Designing a minibinder for a bacterial nuclear transport factor 2 family protein

The target is a bacterial nuclear transport factor 2 family protein, with the sequence: MMPLRRTSEKAARASAAKTEGEISLADEALFANDTFYLAFAEKDVEAMSRLWAKRHPTICIHPGWPAIHSREKIVESWERILTNPDQPGIDFYNPVAHEAGNVVLVTCYEELPGGVCIATNGFVVEDGLRLFHHQATPCANPPPPKGAGDARGTR

The starting minibinder is: MKGLTEADFDVLIEVAKKAKKLDPFDFLEYAKQVVKENPHLKEVVVAIARAYGKGIEQAEELLRYARSQ

Backbone model:
Amino acid sequence: MMPLRRTSEKAARASAAKTEGEISLADEALFANDTFYLAFAEKDVEAMSRLWAKRHPTICIHPGWPAIHSREKIVESWERILTNPDQPGIDFYNPVAHEAGNVVLVTCYEELPGGVCIATNGFVVEDGLRLFHHQATPCANPPPPKGAGDARGTR
Amino acid sequence: MKGLTEADFDVLIEVAKKAKKLDPFDFLEYAKQVVKENPHLKEVVVAIARAYGKGIEQAEELLRYARSQ
């Protein structure tokens, strides 16, 4: 039986050796964040449901709502939002990934007709990255979009 | 895109086509495989994914232009 310490070191070296041919966790989270807003834009209830973690505890806090902890109630809340014909479109900008172990928090700004919200979208590793936290809060003085005029340095 | 071969551009153009065609979950799995097989293309593959996610649908056209330069 291999010693526990040597087994951990072997796993760590194998993981490090594979990172050159792998998309980073931060980049996967930024893509998952894009997917969340795409599901919103396309009113895609199935895609939205698929994004939410099935095993990890979940929290969703819509602006002005009490927190929703149940995955089933979270998906239900999104279904109601996405199927509402009066629901305005949302643009988002300036996403930033913040890695913390096996979770990644992505902050971004959500542009709505009534103003801008600051959002935090949290992703956990669970058969790929899955959403476990969403919170959006009104932001009185949001920064401007970074992406105007320079795709490389203005994101 | 200095240093990219004609074969590299073929791969990237296919990535751009898949990004437009596949749902995001299937695309991410495809993109991971492309990067595993072509580590030197990782940054461009990620850029294609992010352009599509922001509603920029012209990645294939931009790649074809870049190839011709």

All structures and binding effects here are computed predictions, not measurements.

How does F27Y+L28Q, in the binder's second helix, compare with the starting design?

Result: Predicted binding is much weaker. Binder Phe27 and Leu28 both lay against target Phe31, and the candidate has no reliable placement on the target. Both edits add polar groups, which probably suit that aromatic ring poorly, though their effects cannot be separated. The starting design remains the incumbent.

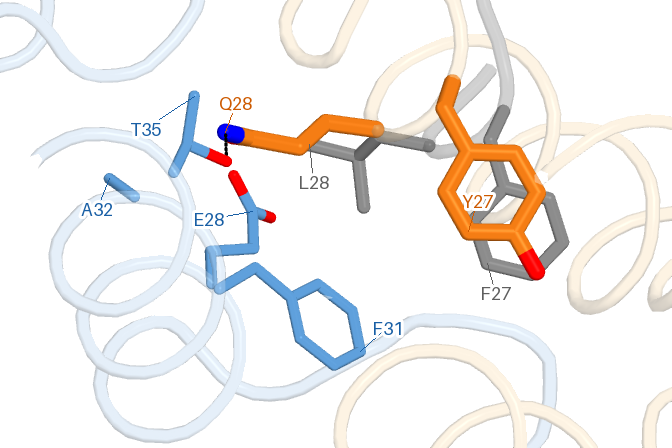
F27Y+L28Q near target Glu28, Phe31, Ala32 and Thr35, with old side chains gray, new ones orange and target residues blue. Only one of the repeated predictions is pictured each time, with dashes for its possible hydrogen bonds; the text goes by what most predictions agree on, which may be fewer bonds.

What does D23E+R50L+A51F do?

Result: It comes out far behind in the prediction. Binder Arg50, in the third helix, rested on target Leu30 and formed a salt bridge with target Asp34. Binder Asp23 only grazed the target, and Ala51 had no lasting contact. The new binding mode is uncertain, but leucine cannot pair with an acid, so the lost bridge is a plausible cause.

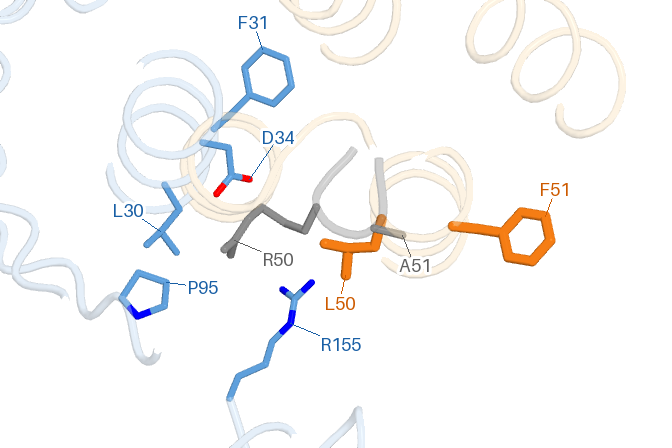
R50L and A51F, overlaid on the earlier pose, near target Leu30, Phe31 and Asp34.

What happens with R50W alone?

Result: The edit is predicted to diminish binding sharply, and no dependable complex emerges. Tryptophan offers a broad surface for target Leu30 but no charge for Asp34. With the previous candidate, this suggests that binder position 50 needs arginine's flexible chain and positive tip.

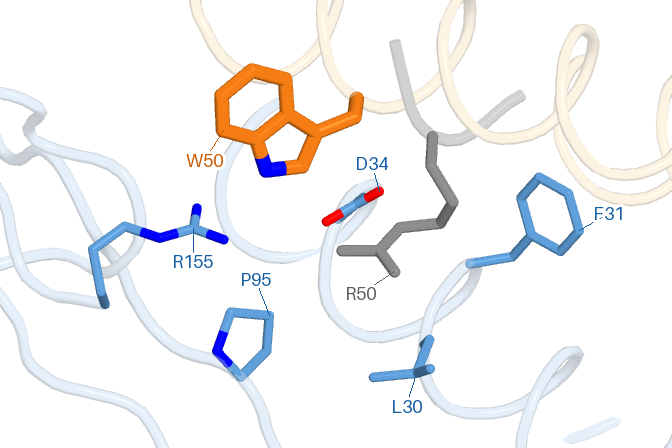
R50W near target Leu30, Phe31 and Asp34.

How does F25D+Q33E+Q69R fare?

Result: It is expected to be a far weaker binder. Of the edited residues, only Phe25 touched the target, lying against its Arg50, Leu51 and Arg130. Aspartate gives up that nonpolar coverage, a likely cost, although the model cannot place this candidate firmly enough to show it.

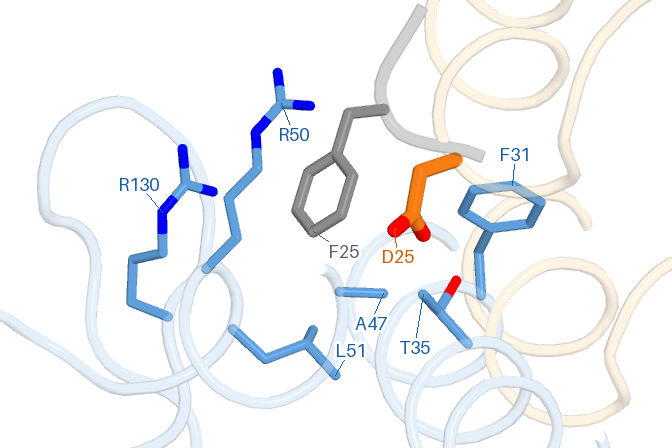
F25D, overlaid on the earlier pose, near target Arg50, Leu51 and Arg130.

What is the effect of P24L+K54E?

Result: Predicted binding is greatly reduced, and the binder's position becomes uncertain. Binder Pro24, at the start of the second helix, sat against target Phe31 and Thr35, where a bulkier leucine may not fit. Lys54 had no stable contact, but reversing its charge near a rather acidic target face could also hurt.

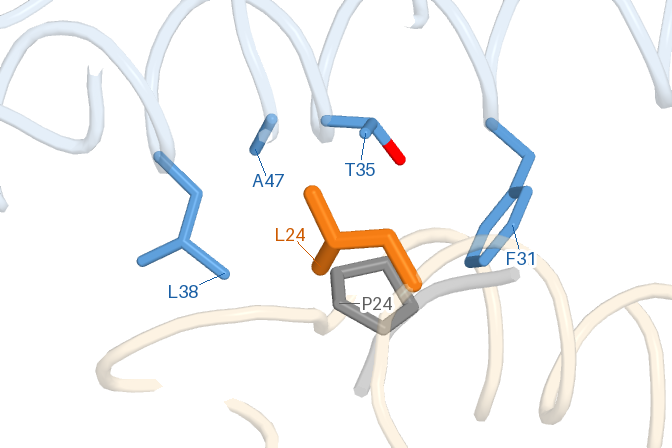
P24L near target Phe31, Thr35 and Leu38.

What follows from F25Q+V35G+V46L?

Result: The candidate falls well behind in the prediction, without a credible docked structure. Besides replacing binder Phe25, it removes Val35, which covered the target's Gly21–Ile23 loop, and enlarges Val46, which met target Ile23 and Asp27. Glycine also tends to destabilize helices. Any of these edits could be responsible.

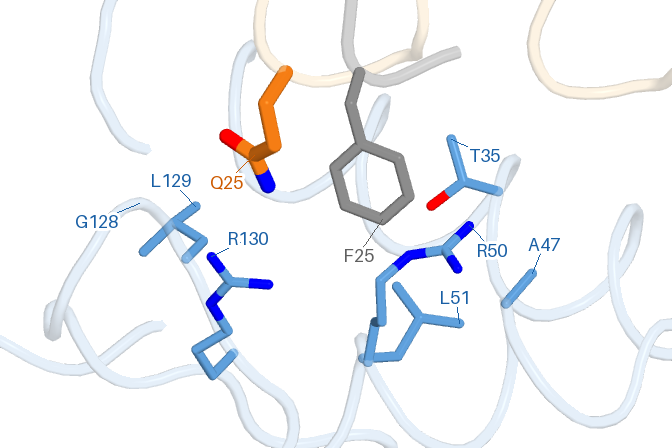
F25Q near target Arg50, Leu51 and Arg130.

How does F25L+A49Y compare?

Result: Predicted binding is far weaker, and the model settles on no clear arrangement. Leucine keeps binder position 25 nonpolar but may cover target Leu51 and its neighboring arginines less well. Binder Ala49 already touched target Phe31, so tyrosine may be too large there.

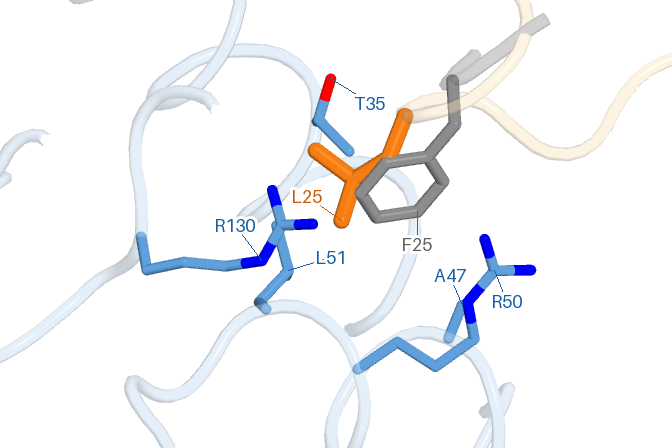
F25L near target Arg50, Leu51 and Arg130.

What does E14K+K54R do?

Result: Predicted binding is improved. Binder Arg54, in a loop, reaches target Phe92, which the lysine did not, and arginine's flat, charged tip often pairs well with aromatic rings. Position 14, in the first helix, stays off the interface but makes the binder more positive. Neither edit is isolated, and both carry forward in the new incumbent.

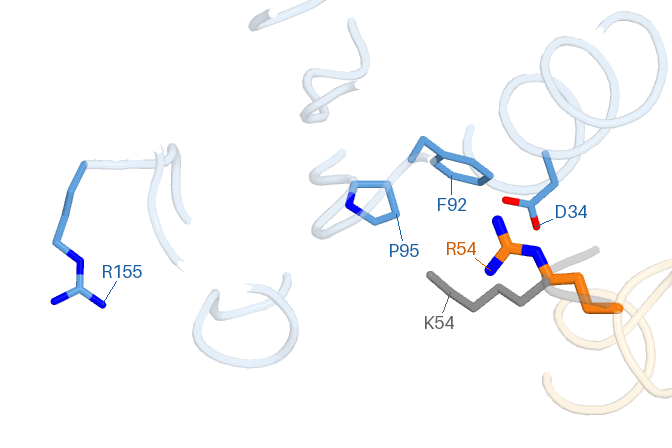
K54R near target Asp34, Phe92 and Pro95.

What does F25D do by itself to this incumbent?

Result: It is predicted to diminish binding greatly, leaving no trustworthy pose. In this background, the binder appears to depend on the ring's contact with target Arg50, Leu51 and Arg130, and an acid beside those arginines does not make up for it.

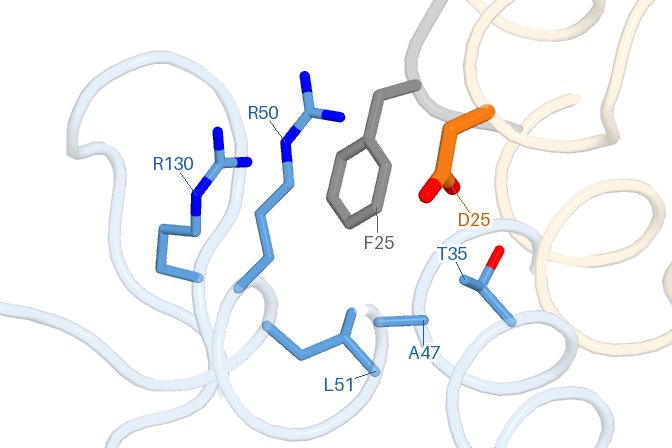
F25D, overlaid on the earlier pose, near target Arg50, Leu51 and Arg130.

How does F27P+L28K+Y52E fare?

Result: A much weaker binder is expected, and its placement is unresolved. Binder Phe27 and Leu28 again lose their nonpolar fit against target Phe31, this time to a helix-breaking proline and a charge. Binder Tyr52, which brushed target Leu38, becomes an acid. All are plausible liabilities.

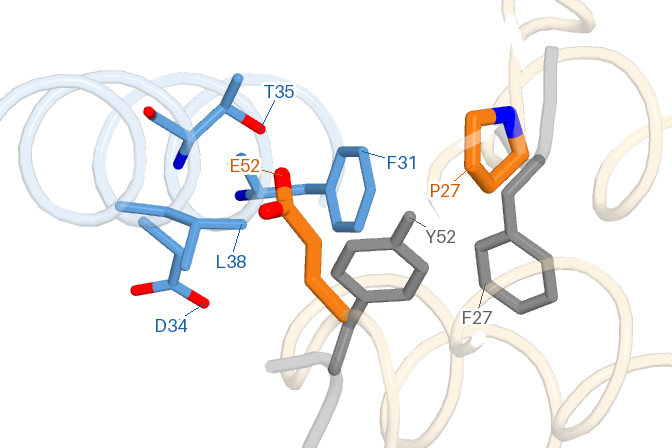
F27P and Y52E, overlaid on the earlier pose, near target Phe31, Asp34 and Leu38.

What is the effect of R54N?

Result: Predicted binding is essentially unchanged. Asparagine leaves target Phe92 and only skims target Arg152 and Thr154, while binder Phe25 picks up target Thr35. The Phe92 contact therefore looks dispensable, which weakens it as an explanation for the earlier gain. The incumbent keeps Arg54.

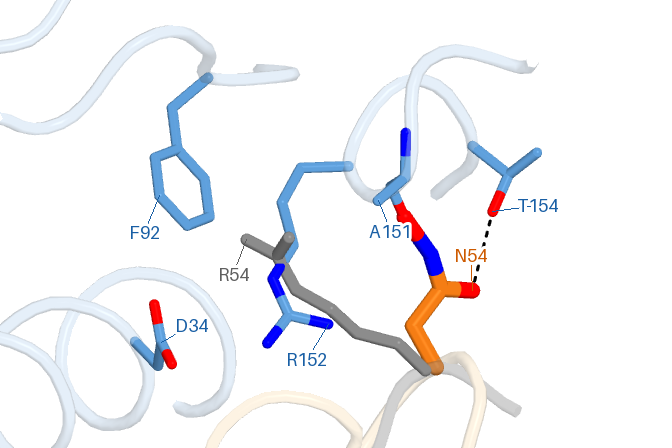
R54N near target Phe92, Arg152 and Thr154.

What happens with F25D+E29K+A49L?

Result: This candidate comes out ahead in the prediction. Binder Asp25 trades the ring's packing for a salt bridge with target Arg130. Leu49 meets target Phe31 as alanine did, but with more nonpolar surface, while binder Phe27 slips off that ring. Lys29 makes no lasting target contact.

Since F25D alone was very costly, the result depends on one or both of its companions. Leu49 may anchor the binder well enough for the bridge to form, or Lys29, a helical turn away, may stabilize Asp25 and remove repulsion from Glu29. All three edits enter the incumbent.

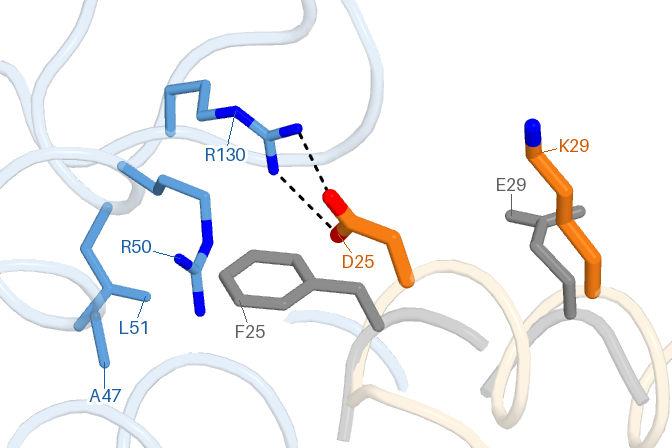
F25D and E29K near target Arg50, Leu51 and Arg130.

How does L49F+G53A compare?

Result: Predicted binding drops steeply. Binder Phe49 spreads across target Ile23, Asp27 and Phe31, and Ala53 presses on target Phe31 and Asp34, which glycine only brushed. Binder Phe27 regains target Phe31 and Lys42 reaches target Glu20, but Val46 loses target Ile23. Despite the added contacts, the ring may crowd the site, or the loop may need a backbone shape that favors glycine.

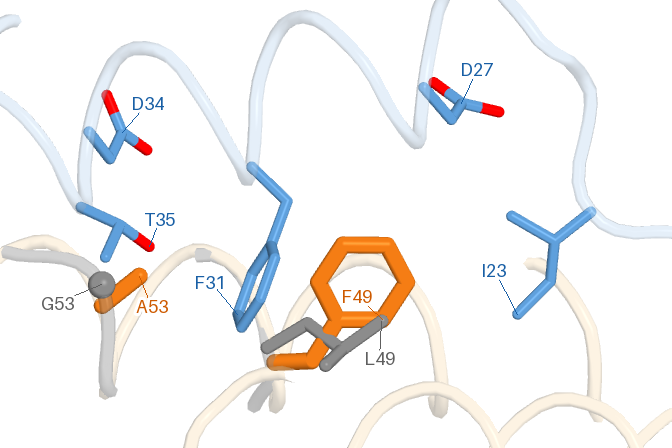
L49F and G53A near target Ile23, Asp27, Phe31 and Asp34.

What does E60L, in the binder's fourth helix, do?

Result: Predicted binding is stronger. Neither side chain holds a contact with the target, yet binder Phe27 returns to target Phe31 and Tyr52 settles against target Leu38. The effect appears indirect: leucine may steady the fold, and losing an acid may ease repulsion from the target. Leu60 joins the incumbent.

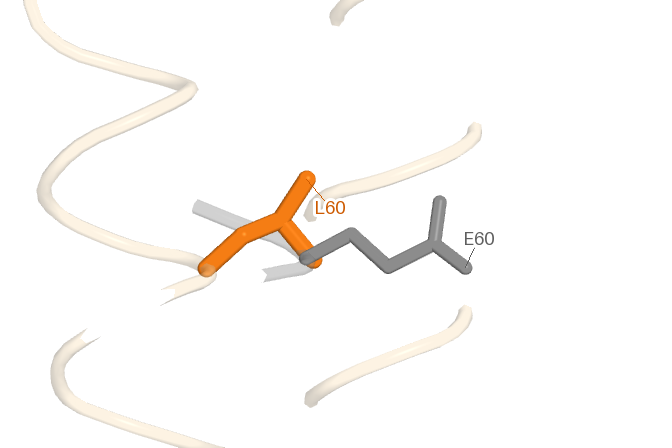
E60L, with no target residue close enough to be drawn.

What follows from V46R?

Result: The candidate is about level with the incumbent in the prediction. Arginine forms a salt bridge with target Asp27 but gives up valine's contact with target Ile23. Meanwhile, binder Lys32 reaches Ile23 and binder Lys42 touches target Glu20. Gains and losses seem to cancel, and Val46 stays.

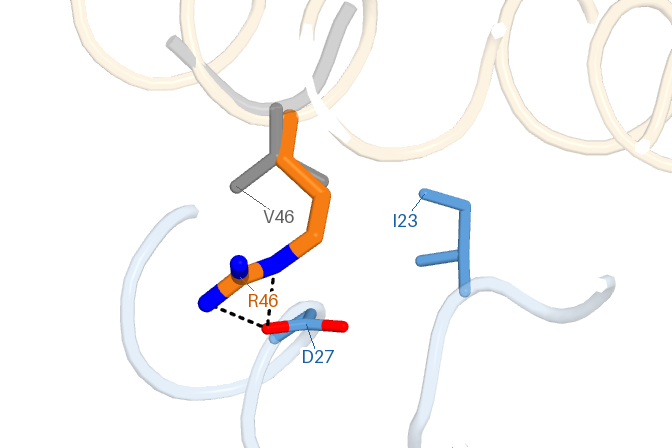
V46R near target Ile23 and Asp27.

How does P24Y+Y52S fare?

Result: Predicted binding is substantially reduced. Binder Tyr24 keeps proline's contacts with target Phe31 and Thr35, adds Ala32 and Leu51, and hydrogen-bonds to the backbone of target Leu129. Binder Ser52, however, barely reaches the target, where tyrosine had covered Phe31 and Leu38. That lost coverage, or the loss of proline's rigidity, may outweigh the additions.

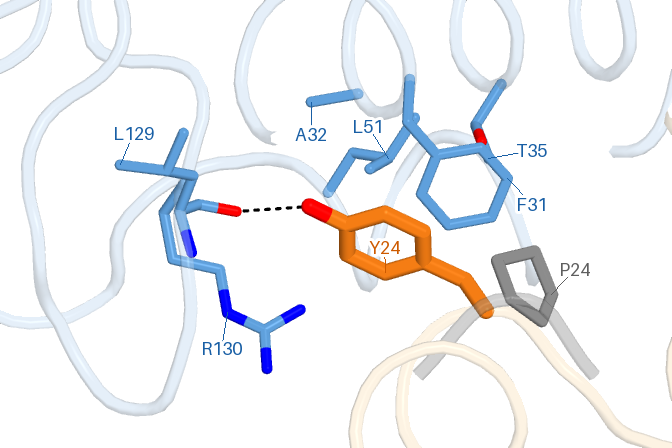
P24Y near target Phe31, Thr35, Leu51 and Leu129.

What is the effect of P24L+L49K+G53A?

Result: It is expected to be a much weaker binder, and its pose shifts. Binder Leu24 keeps target Phe31 but exchanges Thr35 for Ala32. Lys49 keeps Phe31 but loses target Ile23, and Ala53 meets target Asp34. Binder Phe27 leaves Phe31, Val46 moves onto it from Ile23 and Asp27, and binder Lys42 now bridges to Asp27. A charge in this nonpolar patch may be disruptive, though P24L and G53A each appeared in another candidate that fell far behind.

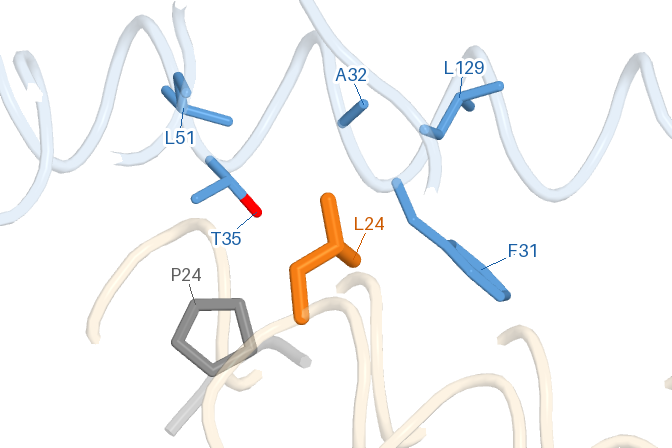
P24L near target Phe31, Ala32 and Thr35.

The best design overall carries E14K+F25D+E29K+A49L+K54R+E60L. Its predicted binding is far stronger than that of the starting design, and its interface is modelled with confidence.

Its sequence is: MKGLTEADFDVLIKVAKKAKKLDPDDFLKYAKQVVKENPHLKEVVVAILRAYGRGIEQALELLRYARSQ

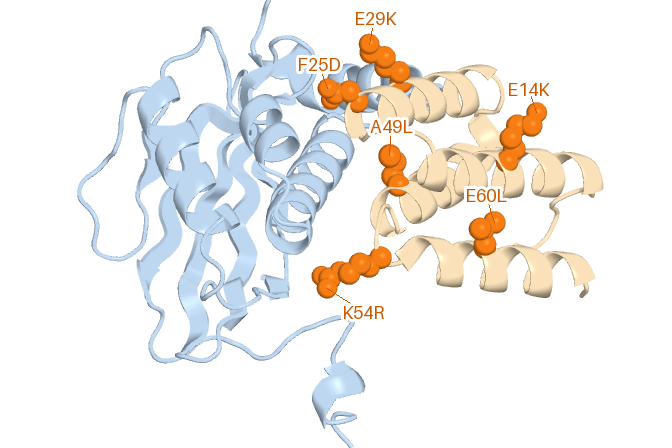
The final complex, with the target pale blue, the binder pale orange and side chains that differ from the start as orange spheres.

The predictions favor a binder that surrounds target Phe31 with nonpolar and aromatic side chains: Pro24, Phe27, Leu28, Leu49 and Tyr52. Binder Leu49 also reaches target Ile23, and Tyr52 covers target Leu38. Toward one edge, binder Val35 and Pro39 lie along the target's Glu20–Ile23 stretch, while Lys42 hydrogen-bonds to the backbone of target Thr19 and Glu22.

Around this core, the favored design matches charges: binder Arg50 with target Asp34, Lys32 with target Glu28, and Asp25 with target Arg130. Asp25 is favored only in the company of Lys29 and Leu49. Binder position 46 accepts valine or arginine, and position 54 arginine or asparagine. Every predicted gain also removed a glutamate away from the interface, hinting that a less negative binder suits this target.

The predictions argue against putting a nonpolar residue in place of binder Arg50. Less certainly, because these edits came in groups, they disfavor polar or charged replacements around target Phe31, an aromatic ring at binder position 49, and the loss of binder Pro24, Tyr52 or Gly53.